Researcher: The target is a bacterial transposase IS200-like domain-containing protein.

Target sequence: MHDWQSLSHVRWDCKYDVVIVPKYRRRLLYGKFRSDVGRILRDLCRQKGVEVLEGTLRPDHVHMCLQIAPKFSLAFVIGFLKGKSEVRIHRELMSAHRVKGTHFWSRGYCVITVGLDELTVRKYIRHQEEEEKRQLDLELE

Starting minibinder: QKEPLAILQFEKDGNIYLAIFRGKKIKEVYILENFKFKKLEGEDFEKIEKLAKKNFKFMLSLIQ

Modelled complex:
Amino acid sequence: MHDWQSLSHVRWDCKYDVVIVPKYRRRLLYGKFRSDVGRILRDLCRQKGVEVLEGTLRPDHVHMCLQIAPKFSLAFVIGFLKGKSEVRIHRELMSAHRVKGTHFWSRGYCVITVGLDELTVRKYIRHQEEEEKRQLDLELE
Amino acid sequence: QKEPLAILQFEKDGNIYLAIFRGKKIKEVYILENFKFKKLEGEDFEKIEKLAKKNFKFMLSLIQ
């Protein structure tokens, strides 16, 4: 008899309010472009087992309420969503050639949750250091 | 219930900062240097504290 109850003690209700903003707070999220950006973000969330509980795309920002699987760190998920969506937005939705040094998302963001504690914050900071190094490596190509 | 924890990343003069909030109260601020986040204390913290709070208030307004 297998006991699956030990897995039920993992916090599956970890919910995060995440805000990301286009660079320079440009008002770009309209019409079909907004719908396509939303689709890209949902697809990326699905790839990492992140459930989008609520999502709002306004012309100058995106707000998502996310439920993240315990095996993924928050910093990784945020970096993955911003990084991969930027690539797909440029490739799929914008006809212009990629401009060197140009990013779609601002580097600023905010994450709010009741589920974090001091130990989790320390882990977040270490993971964010790794993400910043990975972003630099991508830019030096 | 405990007040929510927030993590805010923002940029000032080419530097990347992480600020930690509990509710509306700022707890810690870090600056990214050589791929390491260094905690700001004393005068360095005080110099950035007002800006961190302003950016946080702005981000909160976007959730509503």
């Amino acid at each position: 008899m297998h006991d699956w109850q030990s897995l039920s003690h993992v916090r599956w209700d970890c919910k995060y309010d995440v805000v990301i903003v286009p660079k320079y707070r440009r008002r770009l999220l309209y019409g079909k472009f907004r719908s396509d950006v939303g689709r890209i973000l949902r697809d990326l969330c699905r790839q990492k087992g992140v459930e989008v509980l609520e999502g709002t795309l306004r012309p100058d920002h995106v707000h998502m309420c996310l439920q993240i699987a315990p095996k993924f760190s928050l910093a990784f998920v945020i970096g993955f969503l911003k990084g991969k969506s930027e690539v797909r937005i440029h490739r799929e939705l914008m006809s212009a050639h990629r401009v060197k040094g140009t990013h779609f998302w601002s580097r600023g963001y905010c994450v709010i949750t009741v589920g974090l504690d001091e130990l989790t914050v320390r882990k977040y900071i270490r993971h964010q250091e790794e993400e910043e190094k990975r972003q630099l490596d991508l830019e030096l190509e | 219930q405990k007040e929510p924890l927030a993590i805010l990343q923002f940029e000032k003069d080419g530097n990347i900062y992480l600020a930690i909030f509990r509710g509306k109260k700022i707890k810690e601020v870090y600056i990214l240097e050589n791929f390491k986040f260094k905690k700001l204390e004393g005068e360095d913290f005080e110099k950035i504290e007002k800006l961190a709070k302003k950016n946080f208030k702005f981000m909160l307004s976007l959730i509503q």

All structures and binding changes here come from computer prediction, not from measurement.

For the first step, does mutating the binder's Glu11 to Asp give the target a stronger partner?

Modeller: No, a weaker one is predicted. Glu11, on the binder's first strand, has no steady target contact, yet shortening it leaves no reliable docking position. The contacts don't explain why. The starting design remains the template.

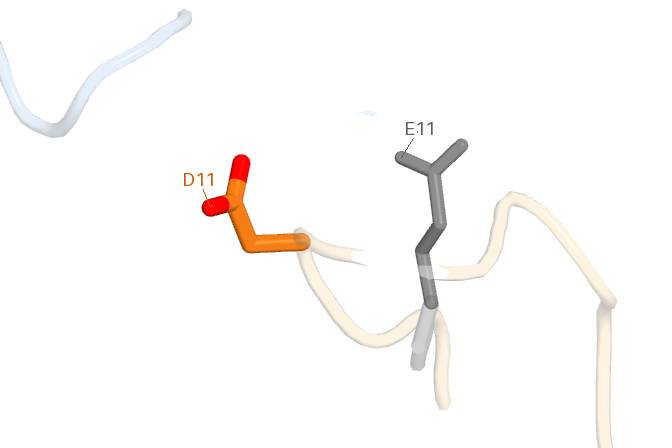
Glu11 to Asp, with the old side chain gray and the new orange; target residues, blue in close-ups, are too distant to appear. The close-ups each come from a single predicted structure, whose polar contacts are dashed; a bond that most other predictions lack is treated as absent in the text.

Researcher: Does Ala6 to Ile with Gln9 to Trp improve binding?

Modeller: Predicted binding is neither better nor worse. On the first strand, Ala6 rests against target Ile112, which Ile only grazes. Gln9 hydrogen-bonds to target Arg107, Tyr109 and Gln128. Trp instead lies against target Leu74, Tyr124 and Gln128, its backbone pairing moving from Tyr109 to Val111 as the binder shifts. Gains and losses seem to cancel, and the template stays.

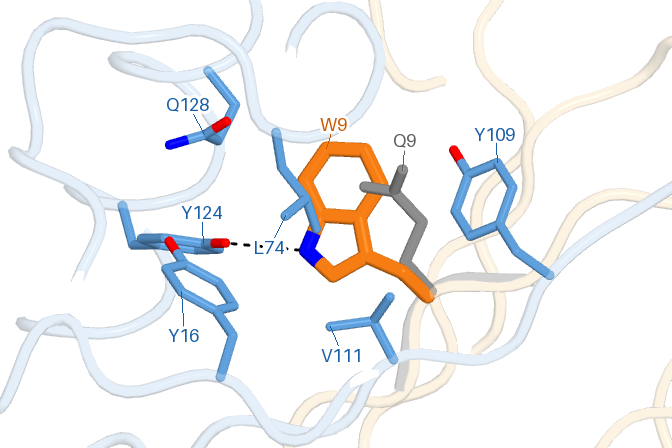
Gln9 to Trp near target Leu74, Tyr109, Val111, Tyr124 and Gln128.

Researcher: Sort Ile7 to Asp with Phe35 to Arg: stronger, weaker or unchanged?

Modeller: Weaker, as modelled, with no convincing placement. Ile7, on the first strand, touches target Leu116 and Tyr124, while the loop residue Phe35 covers target Glu132, Lys133 and Leu136. Charges probably suit these largely nonpolar contacts poorly, though either mutation could be responsible.

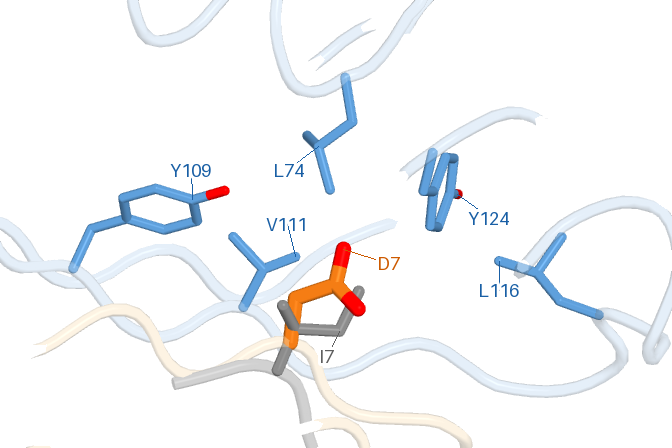
Ile7 to Asp near target Val111, Leu116 and Tyr124.

Researcher: Would Ile7 to Ser with Phe37 to Tyr make a stronger partner?

Modeller: No, a weaker one in the prediction. On the fourth strand, Tyr37 keeps Phe's contacts with target Ile125, Gln128 and Glu129. Ser7 hydrogen-bonds to target Tyr124 but loses Leu116, and binder Gln9 drops two hydrogen bonds. Lost nonpolar bulk at position 7 is a plausible, unisolated cause.

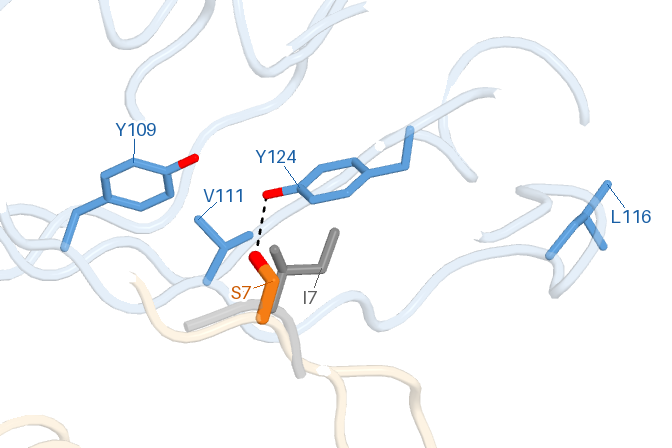
Ile7 to Ser near target Val111, Leu116 and Tyr124.

Researcher: Is Pro4 to Phe an improvement?

Modeller: Yes, a predicted improvement, and it becomes the template. Both residues sit against target Ile112 from the loop before the first strand. The larger ring may cover that hydrophobic side chain better, although no new partner appears and binder Ile7 loses target Leu116.

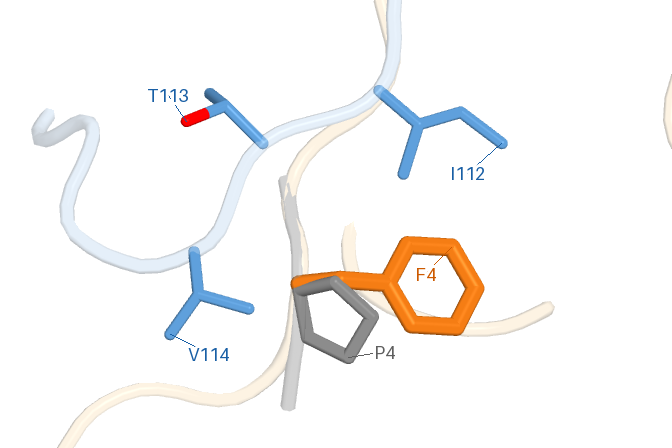
Pro4 to Phe beside target Ile112, Thr113 and Val114.

Researcher: How would you class Ala6 to Ser with Gln9 to His?

Modeller: As a weaker binder, computationally. Ser6 meets target Ile112 and Val114, where Ala made only light contact. His9 trades Gln's hydrogen bonds for ones to target Val111 and Tyr124. The binder slides, losing Phe4's contact with target Ile112 and the backbone bonds from Leu5 and Ile7 to target Thr113 and Val111. The new strand pairing apparently doesn't compensate.

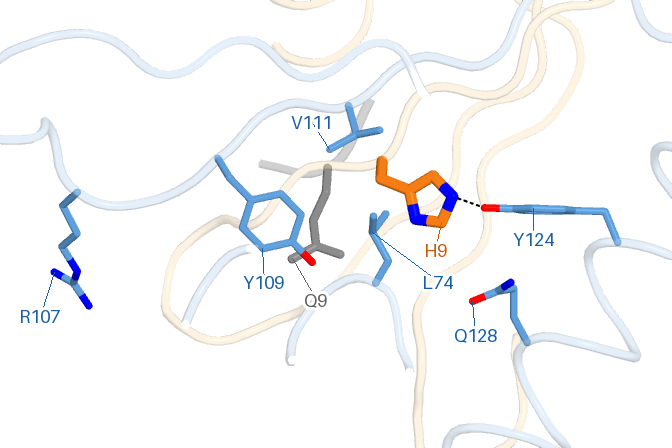
Gln9 to His near target Leu74, Tyr109, Val111 and Tyr124.

Researcher: Does Gln9 to Lys with Glu28 to Tyr give a stronger partner?

Modeller: Yes, a stronger one is expected, and both mutations enter the template. Lys9 keeps the bonds to the backbone of target Arg107 and Tyr109, lies along Gly108, and forms a salt bridge with Glu132. Position 28, on the third strand, has no steady contact before or after. The charge pair is the likelier explanation, but this step can't separate the two.

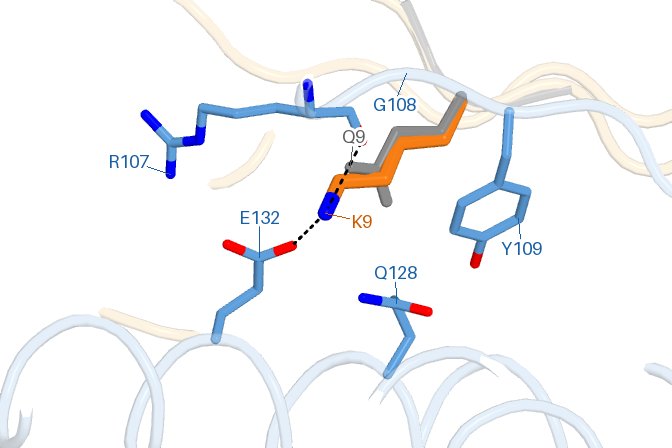
Gln9 to Lys among target Arg107, Gly108, Tyr109 and Glu132.

Researcher: Does Lys9 to Gln with Phe58 to Lys improve on that?

Modeller: No, it's a predicted regression. Gln9 regains its hydrogen bond to target Gln128 but gives up the Glu132 salt bridge. In the binder's helix, Phe58 leans on target Arg25, whereas Lys finds no lasting partner and might be repelled. Either loss could matter.

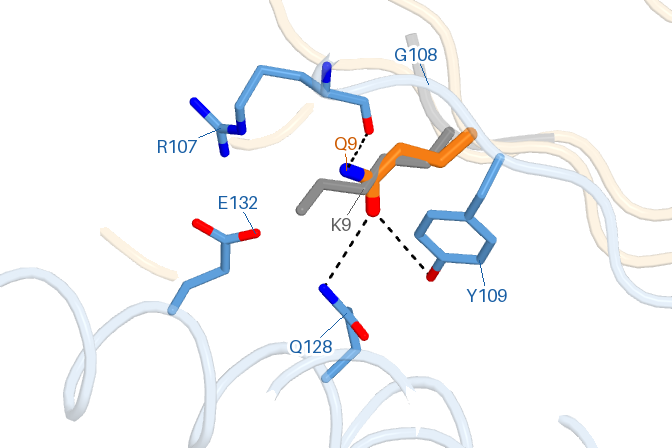
Lys9 to Gln near target Tyr109, Gln128 and Glu132.

Researcher: Stronger, weaker or unchanged for Leu18 to Phe with Leu62 to Tyr?

Modeller: Weaker, by prediction. On the second strand, Phe18 adds target Tyr124 and Ile125 to Leu's contact with Gln128. In the helix, Tyr62 keeps target Val19 and His61, hydrogen-bonds to the latter, and adds His63. These extra contacts don't account for the decline, though the rings may fit less comfortably.

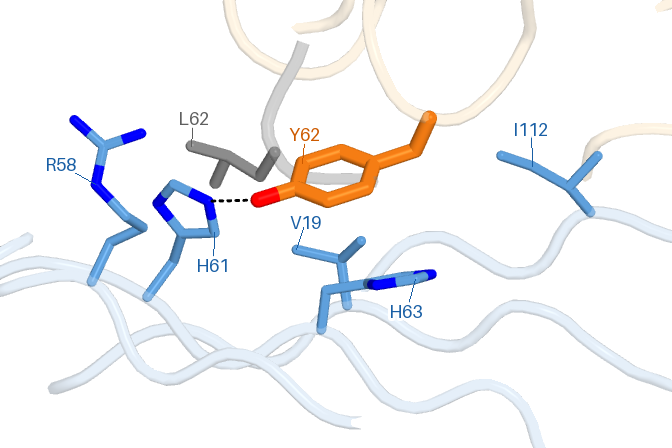
Leu62 to Tyr near target Val19, His61 and His63.

Researcher: Would Lys9 to His alone give a stronger partner?

Modeller: No, the modelled partner is weaker. His keeps the bonds to the backbone of target Arg107 and Tyr109, but the Glu132 salt bridge becomes a hydrogen bond and the Gly108 contact goes. Histidine is shorter and mostly neutral, so this suggests lysine's reach and charge matter.

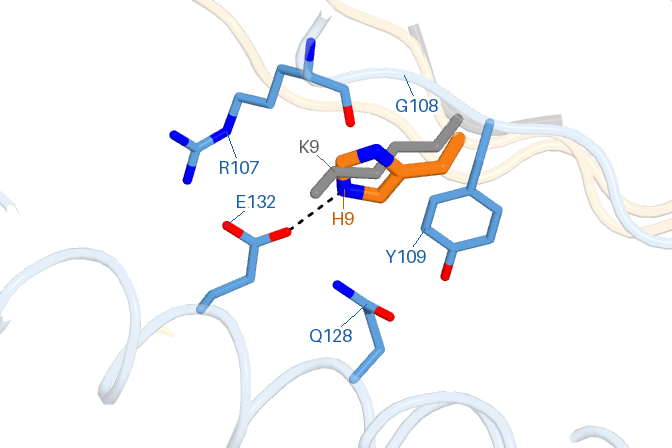
Lys9 to His near target Arg107, Gly108, Tyr109 and Glu132.

Researcher: Is Lys36 to Glu with Leu60 to Ile an improvement?

Modeller: No, a large predicted regression. On the fourth strand, Lys36 and Glu36 both just brush target Glu129, but Glu brings like charges together. In the helix, Ile60 loses Leu's faint contact with target Ile112. Binder Phe4, Leu5 and Phe56 also lose contacts. Repulsion, or a β-branched residue unsettling the helix, could contribute.

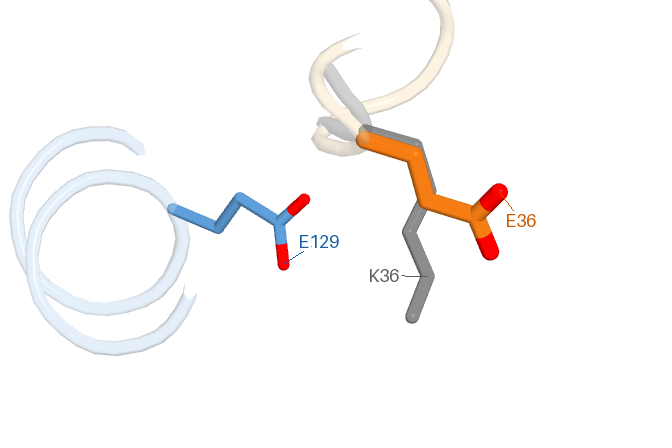
Lys36 to Glu beside target Glu129.

Researcher: Where does Gln64 to Asn fall?

Modeller: No real change is predicted, so the template stands. Gln64, at the binder's tail, has no stable contact, and Asn merely skims target His63. The position probably contributes little.

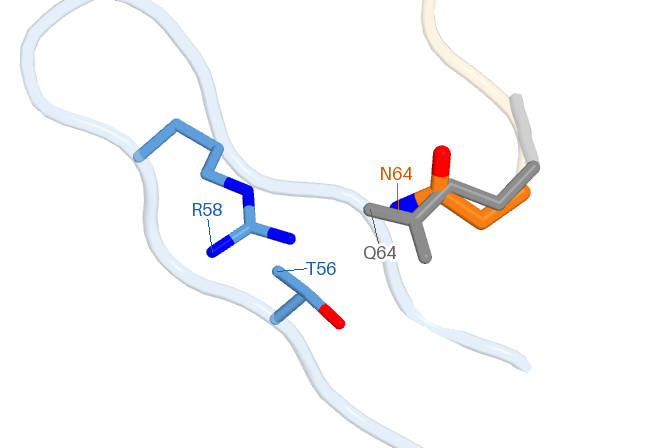
Gln64 to Asn near target Thr56 and Arg58.

Researcher: Does Glu11 to Ala with Leu62 to Thr make a stronger partner?

Modeller: No, it's expected to be weaker. Position 11 stays marginal, grazing target Gly108 and Tyr109 instead of Arg107. The smaller, polar Thr62 keeps target His61 and gains His63 but loses Val19. The binder also shifts, breaking its backbone bonds to target Val111 and Thr113, which may be the main cost.

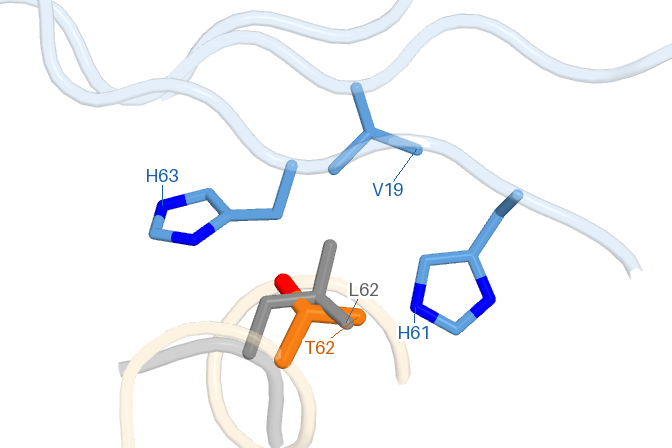
Leu62 to Thr near target Val19, His61 and His63.

Researcher: Does Lys9 to Pro with Phe58 to Tyr improve binding?

Modeller: No, the computed regression is large. Tyr58 rests on target Arg25 as Phe does. Pro9 retains backbone pairing with target Tyr109 but loses Arg107, Gly108 and the Glu132 salt bridge. Proline also lacks a backbone NH and suits strands poorly, making it the likelier cause.

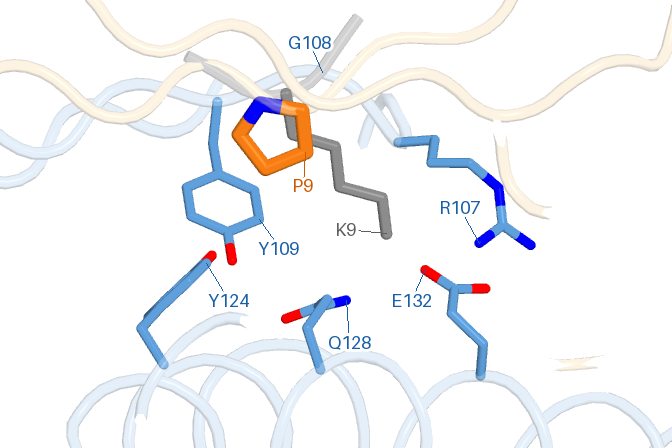
Lys9 to Pro near target Arg107, Tyr109 and Glu132.

Researcher: How do you sort Leu32 to Asp with Ile63 to Tyr?

Modeller: Much weaker in the prediction, with no dependable binding position. Leu32, on the third strand, lies against target Glu132, which could repel Asp. The helix residue Ile63 nestles among target Asp17, Val19, His63 and Ile112, where Tyr may be too bulky. Neither effect is isolated.

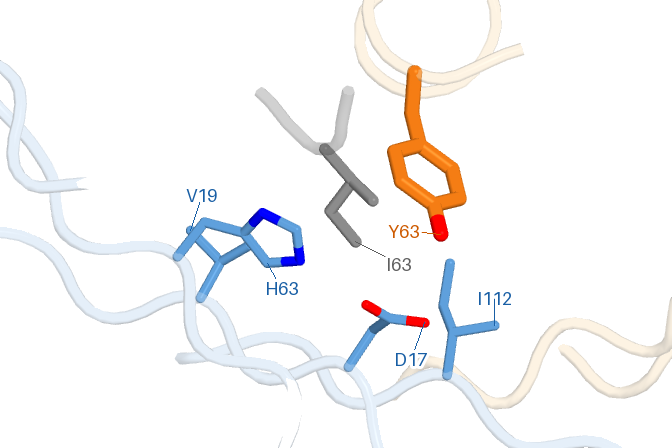
Ile63 to Tyr among target Asp17, Val19, His63 and Ile112.

Researcher: Would Ile7 to Phe with Phe58 to Gln give a stronger partner?

Modeller: Yes, a stronger one is predicted, and both mutations carry forward. Phe7 keeps the backbone pairing with target Val111 and extends its packing from Tyr124 to Leu74, Val111 and Thr113. Binder Leu18 and Ile20 also gain target Tyr124, while Gln58 lets go of Arg25. Fuller hydrophobic packing plausibly outweighs that loss, though the mutations aren't tested separately.

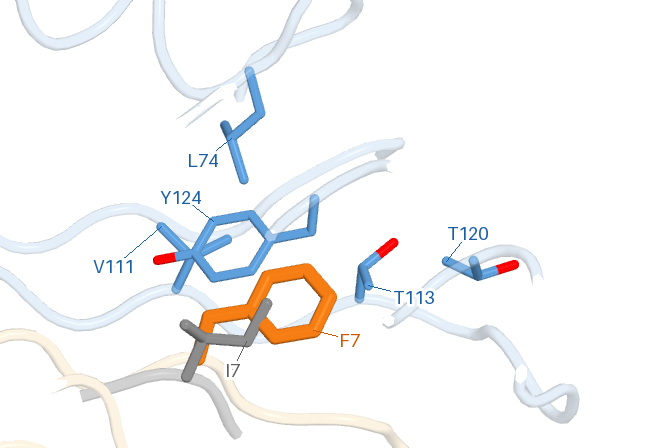
Ile7 to Phe among target Leu74, Val111, Thr113 and Tyr124.

Researcher: Which design is best overall?

Modeller: That one, with far better predicted binding than the start and a confidently modelled interface. It carries Pro4 to Phe, Ile7 to Phe, Gln9 to Lys, Glu28 to Tyr and Phe58 to Gln.

Final sequence: QKEFLAFLKFEKDGNIYLAIFRGKKIKYVYILENFKFKKLEGEDFEKIEKLAKKNFKQMLSLIQ

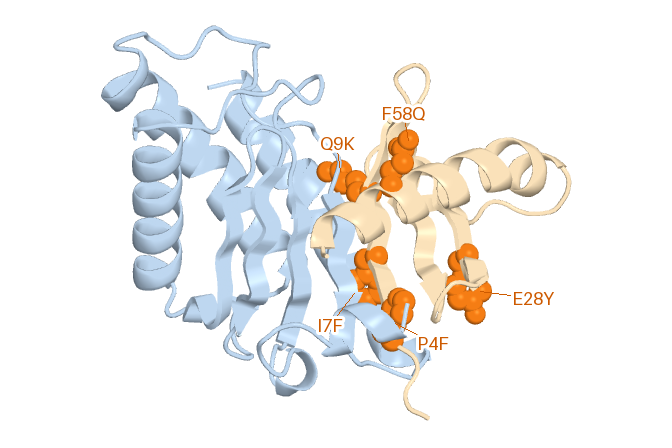
The final complex, with the target pale blue, the binder pale orange and side chains that differ from the start as orange spheres.

Researcher: What does this target want from a binder?

Modeller: The predictions favor a strand whose positions 5, 7 and 9 pair with the backbone of target Thr113, Val111 and Tyr109. They favor Phe4 over target Ile112, a large hydrophobic residue at 7 between target Leu74 and Tyr124, and a long, positive side chain at 9 reaching target Glu132.

Binder Leu18, Ile20, Tyr30, Leu32, Phe35 and Phe37 supply nonpolar cover for the target's helix from Val121 to Leu136. In the final model, Lys36 pairs with target Glu129 and Tyr28 hydrogen-bonds to target Glu118. The binder's helix sets aliphatic Met59, Leu62 and Ile63 around target Val19, while positions 58 and 64 seem less important.

The predictions argue against His at 9 and Asp at 11. From paired mutations, they more tentatively disfavor small polar or charged residues at 7, Pro at 9, acids facing target Glu129 or Glu132, and replacing Leu62 or Ile63.